# Designing a nanobody against protein LURP-one-related 11-like

The target is protein LURP-one-related 11-like from asterids, possibly a single domain of it: GCTVYDSKGQIVYRIDNYNIKRSKEVHLMDSNGRVLFSIRNRKVPVFGHWDGYKWNYEGVTSKEIPWFQVKKIHNVLRGDNMNYYNVILGCNQAEANCYNIILGTTSIKIVTQAGRLVAEVKQKQATSGVLFGSDVLTLVVEPHVDHSLVMALVTVCGLIHHKI

The starting nanobody, numbered sequentially along its chain: QVQLQESGGGLVQAGGSLRLSCAVSGITISRAMMYWYRQAPGKQRELVAIIAIGGITKYADSAKGRFTISRDNTKNTVYLQMDNLKPEDTAVYYCNALSVYGDYWGQGTQVTVSS

Co-folded model of the target and the binder:
Amino acid sequence: GCTVYDSKGQIVYRIDNYNIKRSKEVHLMDSNGRVLFSIRNRKVPVFGHWDGYKWNYEGVTSKEIPWFQVKKIHNVLRGDNMNYYNVILGCNQAEANCYNIILGTTSIKIVTQAGRLVAEVKQKQATSGVLFGSDVLTLVVEPHVDHSLVMALVTVCGLIHHKI
Amino acid sequence: QVQLQESGGGLVQAGGSLRLSCAVSGITISRAMMYWYRQAPGKQRELVAIIAIGGITKYADSAKGRFTISRDNTKNTVYLQMDNLKPEDTAVYYCNALSVYGDYWGQGTQVTVSS
Repeated sequence: GCTVYDSKGQIVYRIDNYNIKRSKEVHLMDSNGRVLFSIRNRKVPVFGHWDGYKWNYEGVTSKEIPWFQVKKIHNVLRGDNMNYYNVILGCNQAEANCYNIILGTTSIKIVTQAGRLVAEVKQKQATSGVLFGSDVLTLVVEPHVDHSLVMALVTVCGLIHHKI
Repeated sequence: QVQLQESGGGLVQAGGSLRLSCAVSGITISRAMMYWYRQAPGKQRELVAIIAIGGITKYADSAKGRFTISRDNTKNTVYLQMDNLKPEDTAVYYCNALSVYGDYWGQGTQVTVSS
């Protein structure tokens, strides 16, 4: 599992694997353990595809239509060591938005189709060139963006790095 | 039911051109990410081109400057114009759509480029 903290050290999200036998599913939860999103890897490994399903306050989700989908893009923006993913948002959202995820070894950027930054994850650095744990990361989100959606997308990136 | 049908493949000499079409039914292509992939014998399926919702296009390095993806939303059809073809472009070409409803694939069309 993984726990996410705010700048004051308070828990804001929890991430747990519910990978039992024939399915791998990850839950993004709030600090009270309420499930916000369920995330699944599709069994089409050649293409790298993840579905996200939103849960309501009553603990119910429709697993018929994903709230978002993440699909890997290979060899399109070659010339750097970054991996690129398309994100498509479900029709239940106010507008049909698409994002791109640009995934580096230690960095995650979520951008609009036009390239405008929406959110960024950076590795926290110590002074004098010493890194304090490669797992300590800072997430910066633009003020008008759904933070739980952004965190769900960052969760997908964590699964990609761990799985690959 | 969603259906993607590719056409326009065939045999062409190196340096020649082909235009592939992907006719789509069951979903609206203006609300989908549309892709062309290809698969040569003995190789993994690889991305060739993307046309995103809103019309932004992107290309694999092997396709840049030679291939053009486009769409006609009134005909619900996506195209791949392939110019200056090379023997290494020989492959089965697949249309792919990613929508809020699912990830859909066509059956593919064979392109063979002779030297």

Every structure here, and every gain or loss in binding, is a computational estimate rather than a measurement.

## Across the binding loops

If the nanobody is edited by I53->M and L98->I, it is predicted to bind much less strongly. Its I53 in CDR2 rests against target I88, while its L98 in CDR3 lies against target Q69, K71 and I88. The candidate has no reliable modelled pose, and either substitution could be responsible.

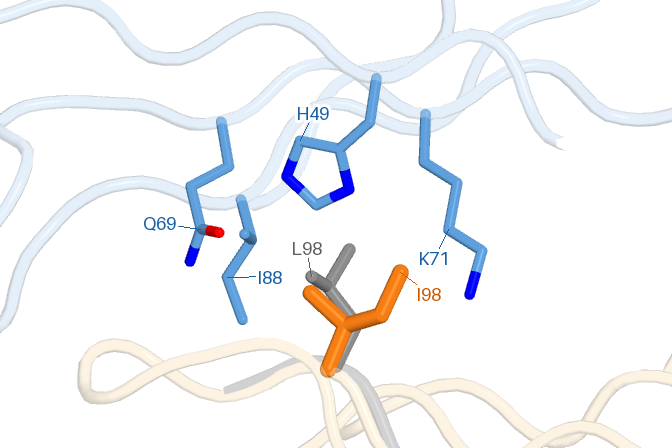
L98->I on the earlier pose near target H49, Q69, K71 and I88, with the old side chain gray, the new one orange and target residues blue. Throughout, dashed lines are the polar contacts of just the one model drawn; the text goes by what most predictions agree on, which may be fewer bonds.

It seems that Y59->M with L98->I is also very unfavorable to predicted binding. The binder's Y59, in CDR2, only grazes target V76. Suspicion falls on the shared L98->I, though this pair cannot settle it.

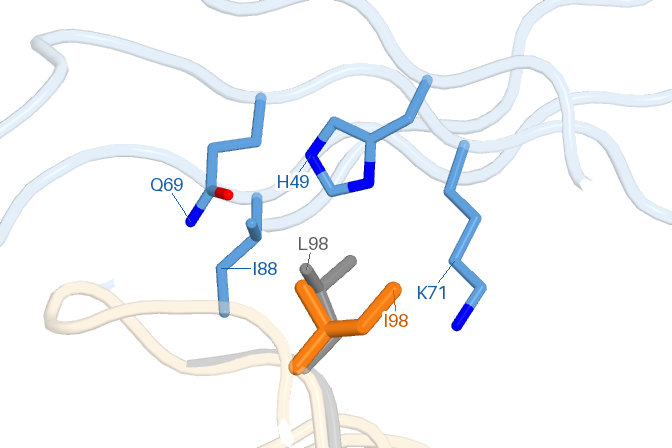
L98->I on the earlier pose, beside target Q69, K71 and I88.

Next come I29->V, A32->S and A52->F, and predicted affinity improves. The CDR1 positions 29 and 32 make no steady target contact before or after. In CDR2, A52 brushes target Q113, whereas the larger F52 lightly reaches target I73, N86, N100 and Q113. Framework L47 also gains contact with target H74. The ring may fill spare room, but no substitution can be credited individually. All three carry forward in the best design so far.

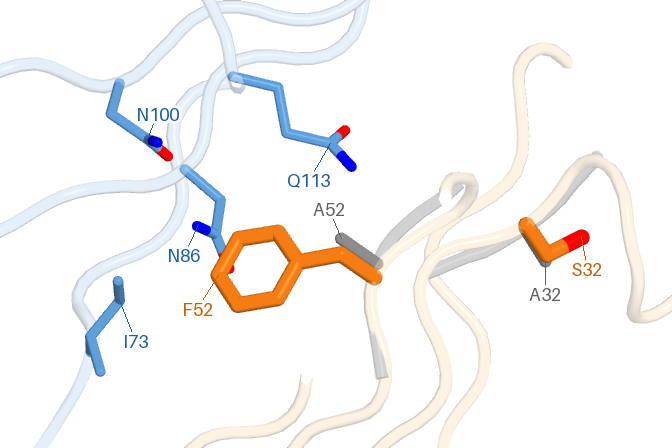
A52->F and A32->S, with target I73, N86, N100 and Q113.

## CDR2 and the base of CDR3

G54->N with G55->D yields a binder expected to grip far less firmly than the best design so far. Of these CDR2 glycines, G54 skims target Q113 and G55 has no steady contact. Contacts explain little here, but the loop may need backbone angles that glycine adopts most easily.

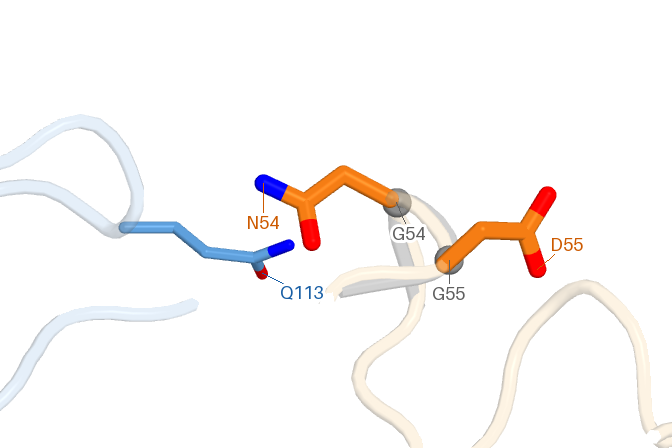
G54->N and G55->D on the earlier pose, near target Q113.

Together, I53->L, G102->L and D103->Q are predicted to reduce affinity sharply. Binder I53 now sits against target C98, and G102 in CDR3 grazes target Q69. Binder D103 leans on target H49 and forms a salt bridge with target K71. Neutral glutamine cannot keep that charge pairing, one plausible reason no dependable pose emerges.

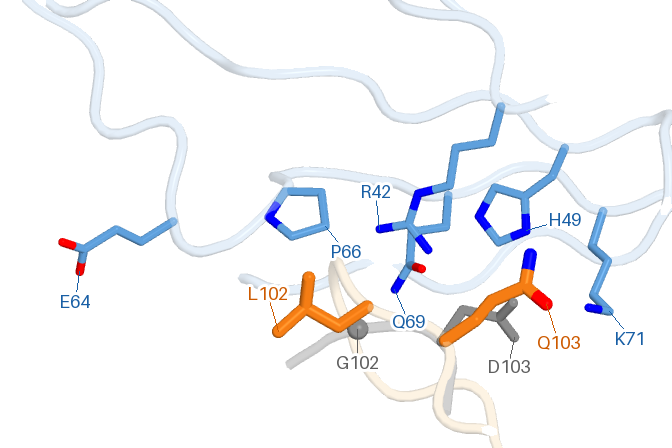
D103->Q and G102->L on the earlier pose, with target R42, H49, Q69 and K71.

## CDR1 and the surface around target N86

With Y35->L and S99->H, the binder is expected to hold much less strongly. Its Y35, in CDR1, lies against target K71 and hydrogen-bonds to target N86, a bond leucine's side chain cannot make. Binder S99 has a backbone hydrogen bond to target Q69, which a bulkier residue might disturb indirectly.

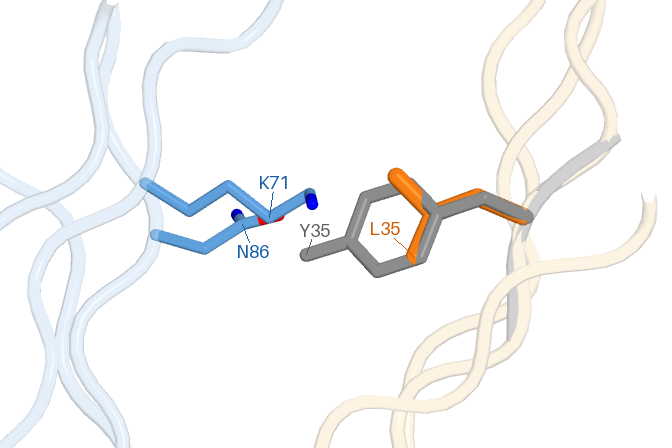
Y35->L on the earlier pose, beside target K71 and N86.

The combination of Y35->N, F52->D and G54->A appears highly unfavorable to modelled binding. Asparagine can hydrogen-bond but probably falls short of target N86. The candidate also puts a charge near hydrophobic target I73 and loses a loop glycine, so the causes are entangled.

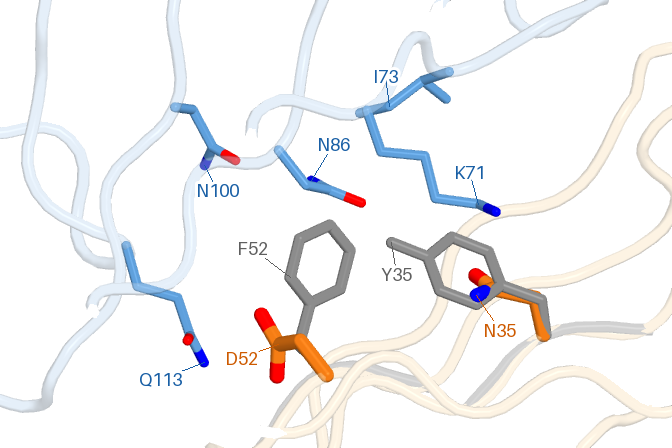
F52->D and Y35->N on the earlier pose, with target K71, I73 and N86.

Next are Y35->S, G54->S and G102->R, and predicted affinity worsens greatly. Serine keeps a hydroxyl at binder position 35 but lacks the ring that holds it out toward target N86. Arginine adds bulk and positive charge where a glycine sat by target Q69.

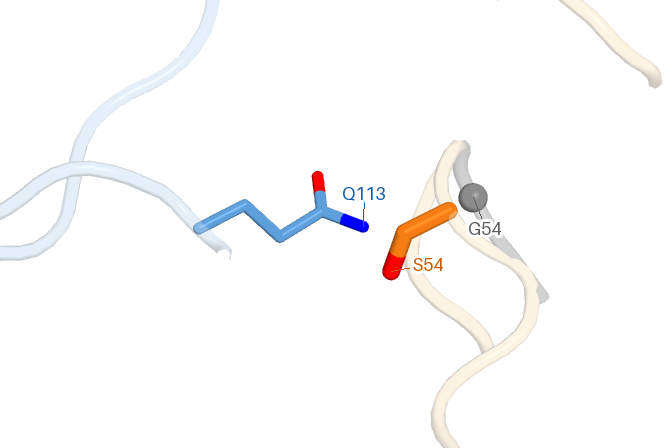
G54->S on the earlier pose, near target Q113.

Y35->H, I53->L and Y59->V yield a binder with a far weaker computed grip. Histidine is aromatic but shorter than tyrosine, and may not serve both target K71 and N86. The other substitutions reshape side chains beside target C98 and V76, and could contribute too.

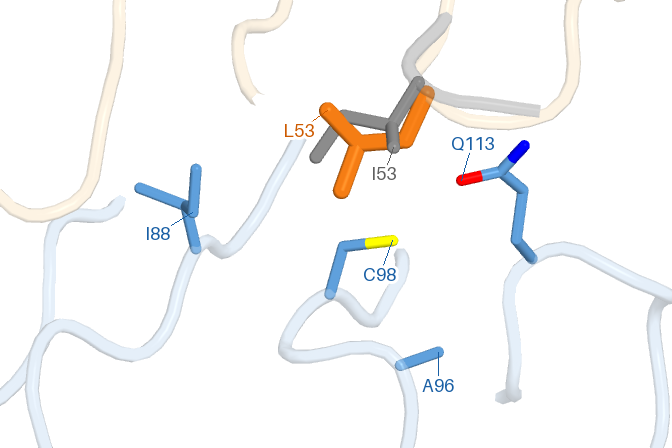
I53->L on the earlier pose, with target I88, A96, C98 and Q113.

M33->Y with G102->L is predicted to reduce affinity substantially. The binder's M33, in CDR1, nestles against target N86 and C98. A rigid ring may fit there less well than flexible methionine, or leucine may crowd target Q69.

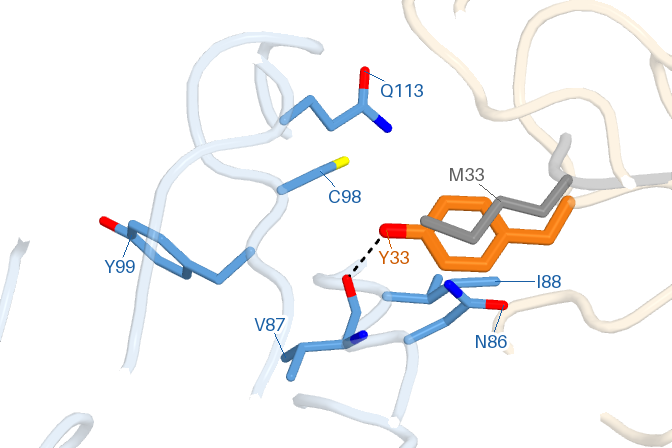
M33->Y, with target N86, I88, C98 and Y99.

## The CDR2 and CDR3 faces

If the binder receives F52->N, I53->E and G102->Q, it is expected to bind much less strongly. Hydrophobic side chains near target I73 and C98 become polar or charged, and burying such groups without partners is costly. That is only a possible cause, since G102 changes too and the pose is uncertain.

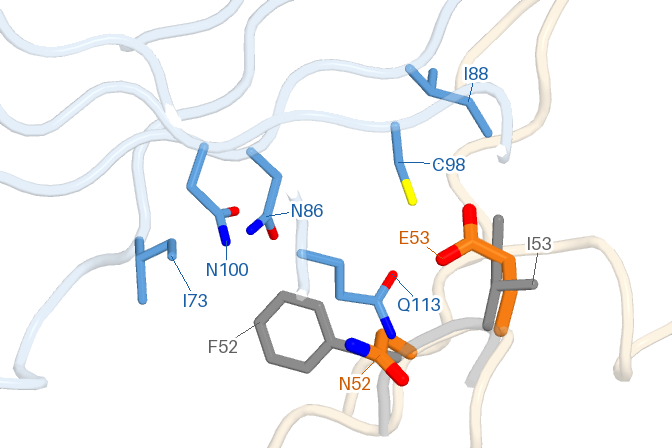
I53->E and F52->N on the earlier pose, with target I73, N86, I88 and C98.

On its own, L98->I seems strongly unfavorable to predicted binding. The binder's leucine fits among target Q69, K71 and I88. Isoleucine is the same size but branches closer to the backbone, so this site apparently selects for shape as well as hydrophobicity. This substitution could by itself account for the first two candidates' results.

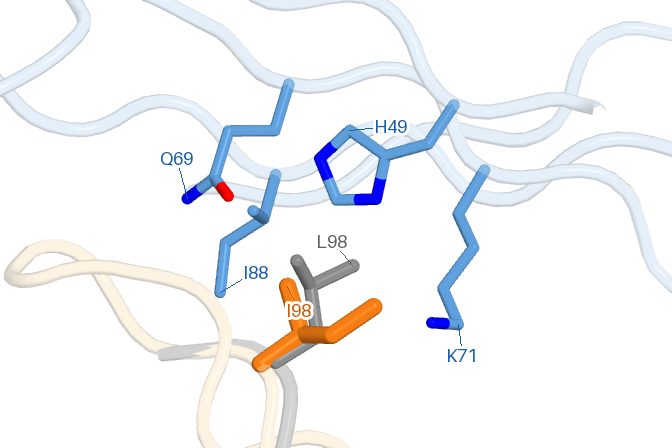
L98->I on the earlier pose, among target H49, Q69, K71 and I88.

Next come Y59->L, V100->Y and D103->Y, and computed affinity falls steeply. Binder V100, in CDR3, rests on target I88 and G90, where tyrosine may be too large. Tyrosine at 103 cannot form the salt bridge to target K71, while position 59 has only its faint touch on target V76 to lose.

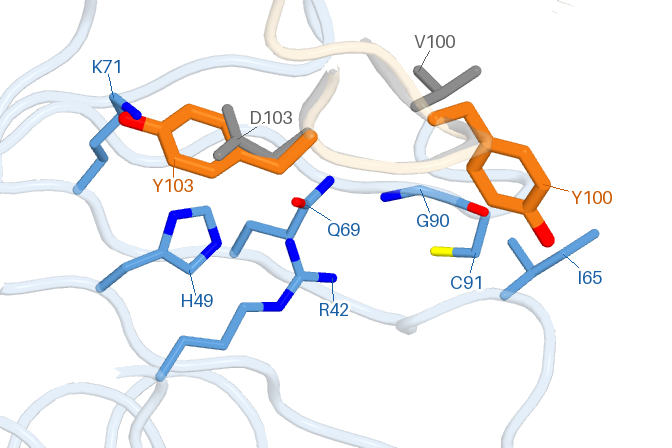
V100->Y and D103->Y on the earlier pose, with target H49, K71, G90 and C91.

G54->S with D103->Y gives a binder predicted to grip far less firmly. Again the acid facing target K71 disappears, along with the glycine near target Q113. Both losses recur in poorly scoring candidates, but neither is isolated.

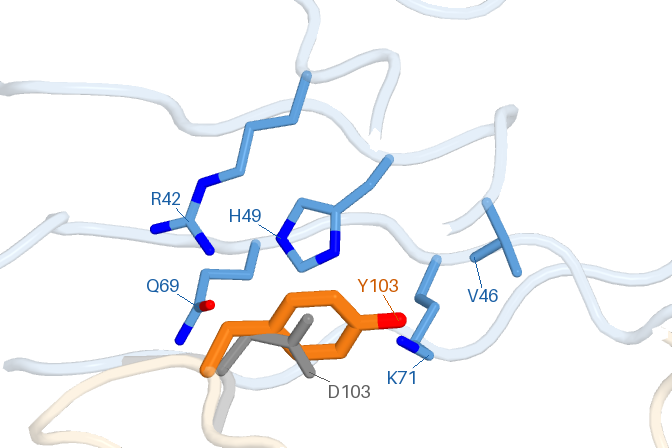
D103->Y on the earlier pose, with target R42, H49, Q69 and K71.

F52->D and S99->W together are predicted to reduce affinity greatly. Aspartate removes the ring near target I73 and N86. Tryptophan could in principle keep the backbone bond to target Q69, but its bulk may displace CDR3.

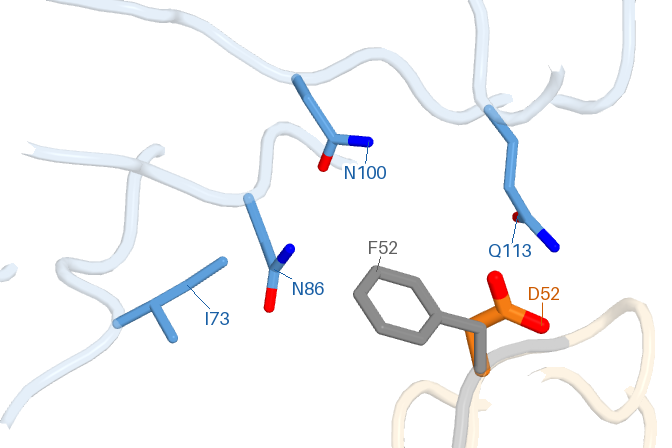
F52->D on the earlier pose, with target I73, N86, N100 and Q113.

## Around the edges of the interface

If Y35->S and G55->R are made, modelled binding is much weaker. Serine again gives up the ring against target K71 and probably the bond to target N86. Binder G55 has no steady contact, so any effect of arginine might come through loop shape or charge.

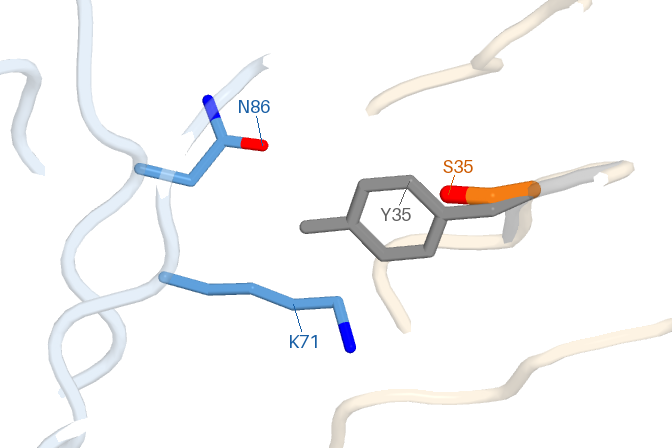
Y35->S on the earlier pose, beside target K71 and N86.

It seems that I56->L with V100->N is favorable to predicted binding. Position 56, in CDR2, has no steady target contact with either side chain. Binder V100 lay on target I88 and G90, whereas its replacement lies on target G90 and C91 and makes a backbone-to-backbone hydrogen bond with C91. Binder Y101 now meets C91 too. Asparagine may help CDR3 settle against this target loop, although I56->L could share the credit. Both substitutions join the best design so far.

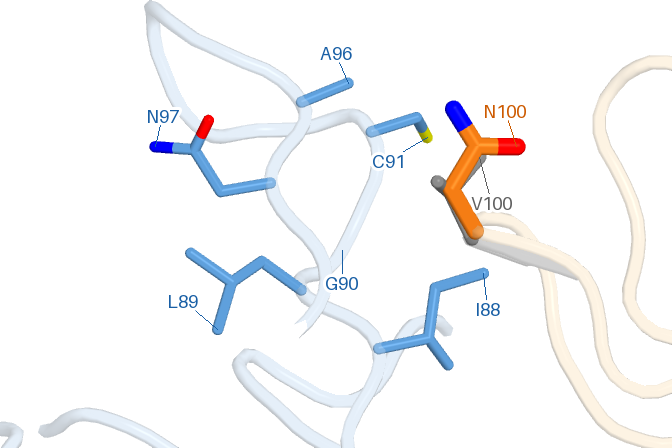
V100->N, with target I88, G90, C91 and A96.

Next is K58->L, and predicted affinity improves. The lysine, in CDR2, only skims target V76, while leucine sits against both target I73 and V76. Offering these hydrophobic residues an uncharged, hydrophobic partner likely explains the gain, and the substitution is kept.

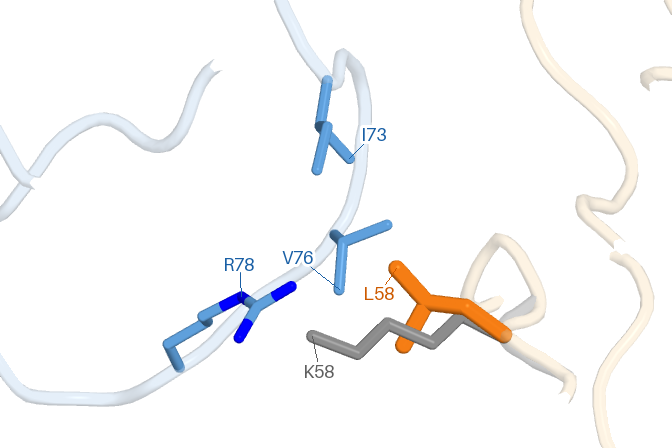
K58->L, with target I73, V76 and R78.

## What this target wants

The best design overall carries I29->V, A32->S, A52->F, I56->L, K58->L and V100->N. It is predicted to bind far better than the start, with a moderately confident interface.

Its sequence: QVQLQESGGGLVQAGGSLRLSCAVSGITVSRSMMYWYRQAPGKQRELVAIIFIGGLTLYADSAKGRFTISRDNTKNTVYLQMDNLKPEDTAVYYCNALSNYGDYWGQGTQVTVSS

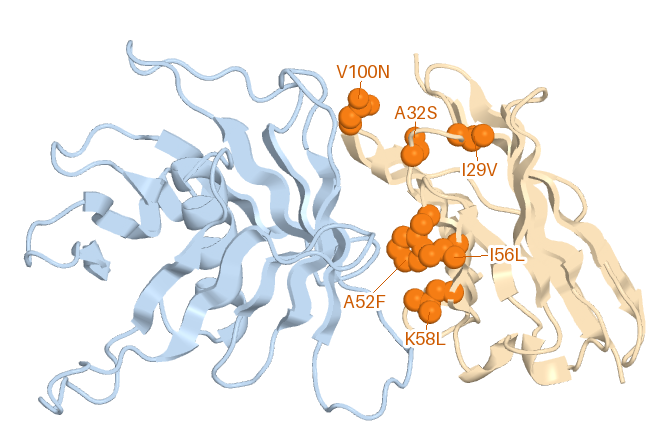
The final complex, with the target pale blue, the binder pale orange and side chains that differ from the start as orange spheres.

The predictions favor a core built around target K71. Binder Y35 and L98 lie against it, N96 hydrogen-bonds to it, and D103 forms salt bridges with it and target R42. That suggests keeping a long, hydrogen-bonding aromatic at 35, leucine at 98 and an acid at 103, though only L98 is tested alone.

Around this core, the models favor hydrophobic partners: binder I50 and L58 for target I73, L58 again for V76, and M33 and I53 for C98. Framework Y37, R45 and W105 cover target V46. In CDR3, binder S99 and N100 accommodate backbone hydrogen bonds to target Q69 and C91.

The clearest thing to avoid is isoleucine at 98. More tentatively, because these changes come in combinations, the predictions disfavor shortening Y35, neutralizing D103, placing polar residues at 52 and 53, enlarging S99, and replacing the glycines at 54, 55 and 102.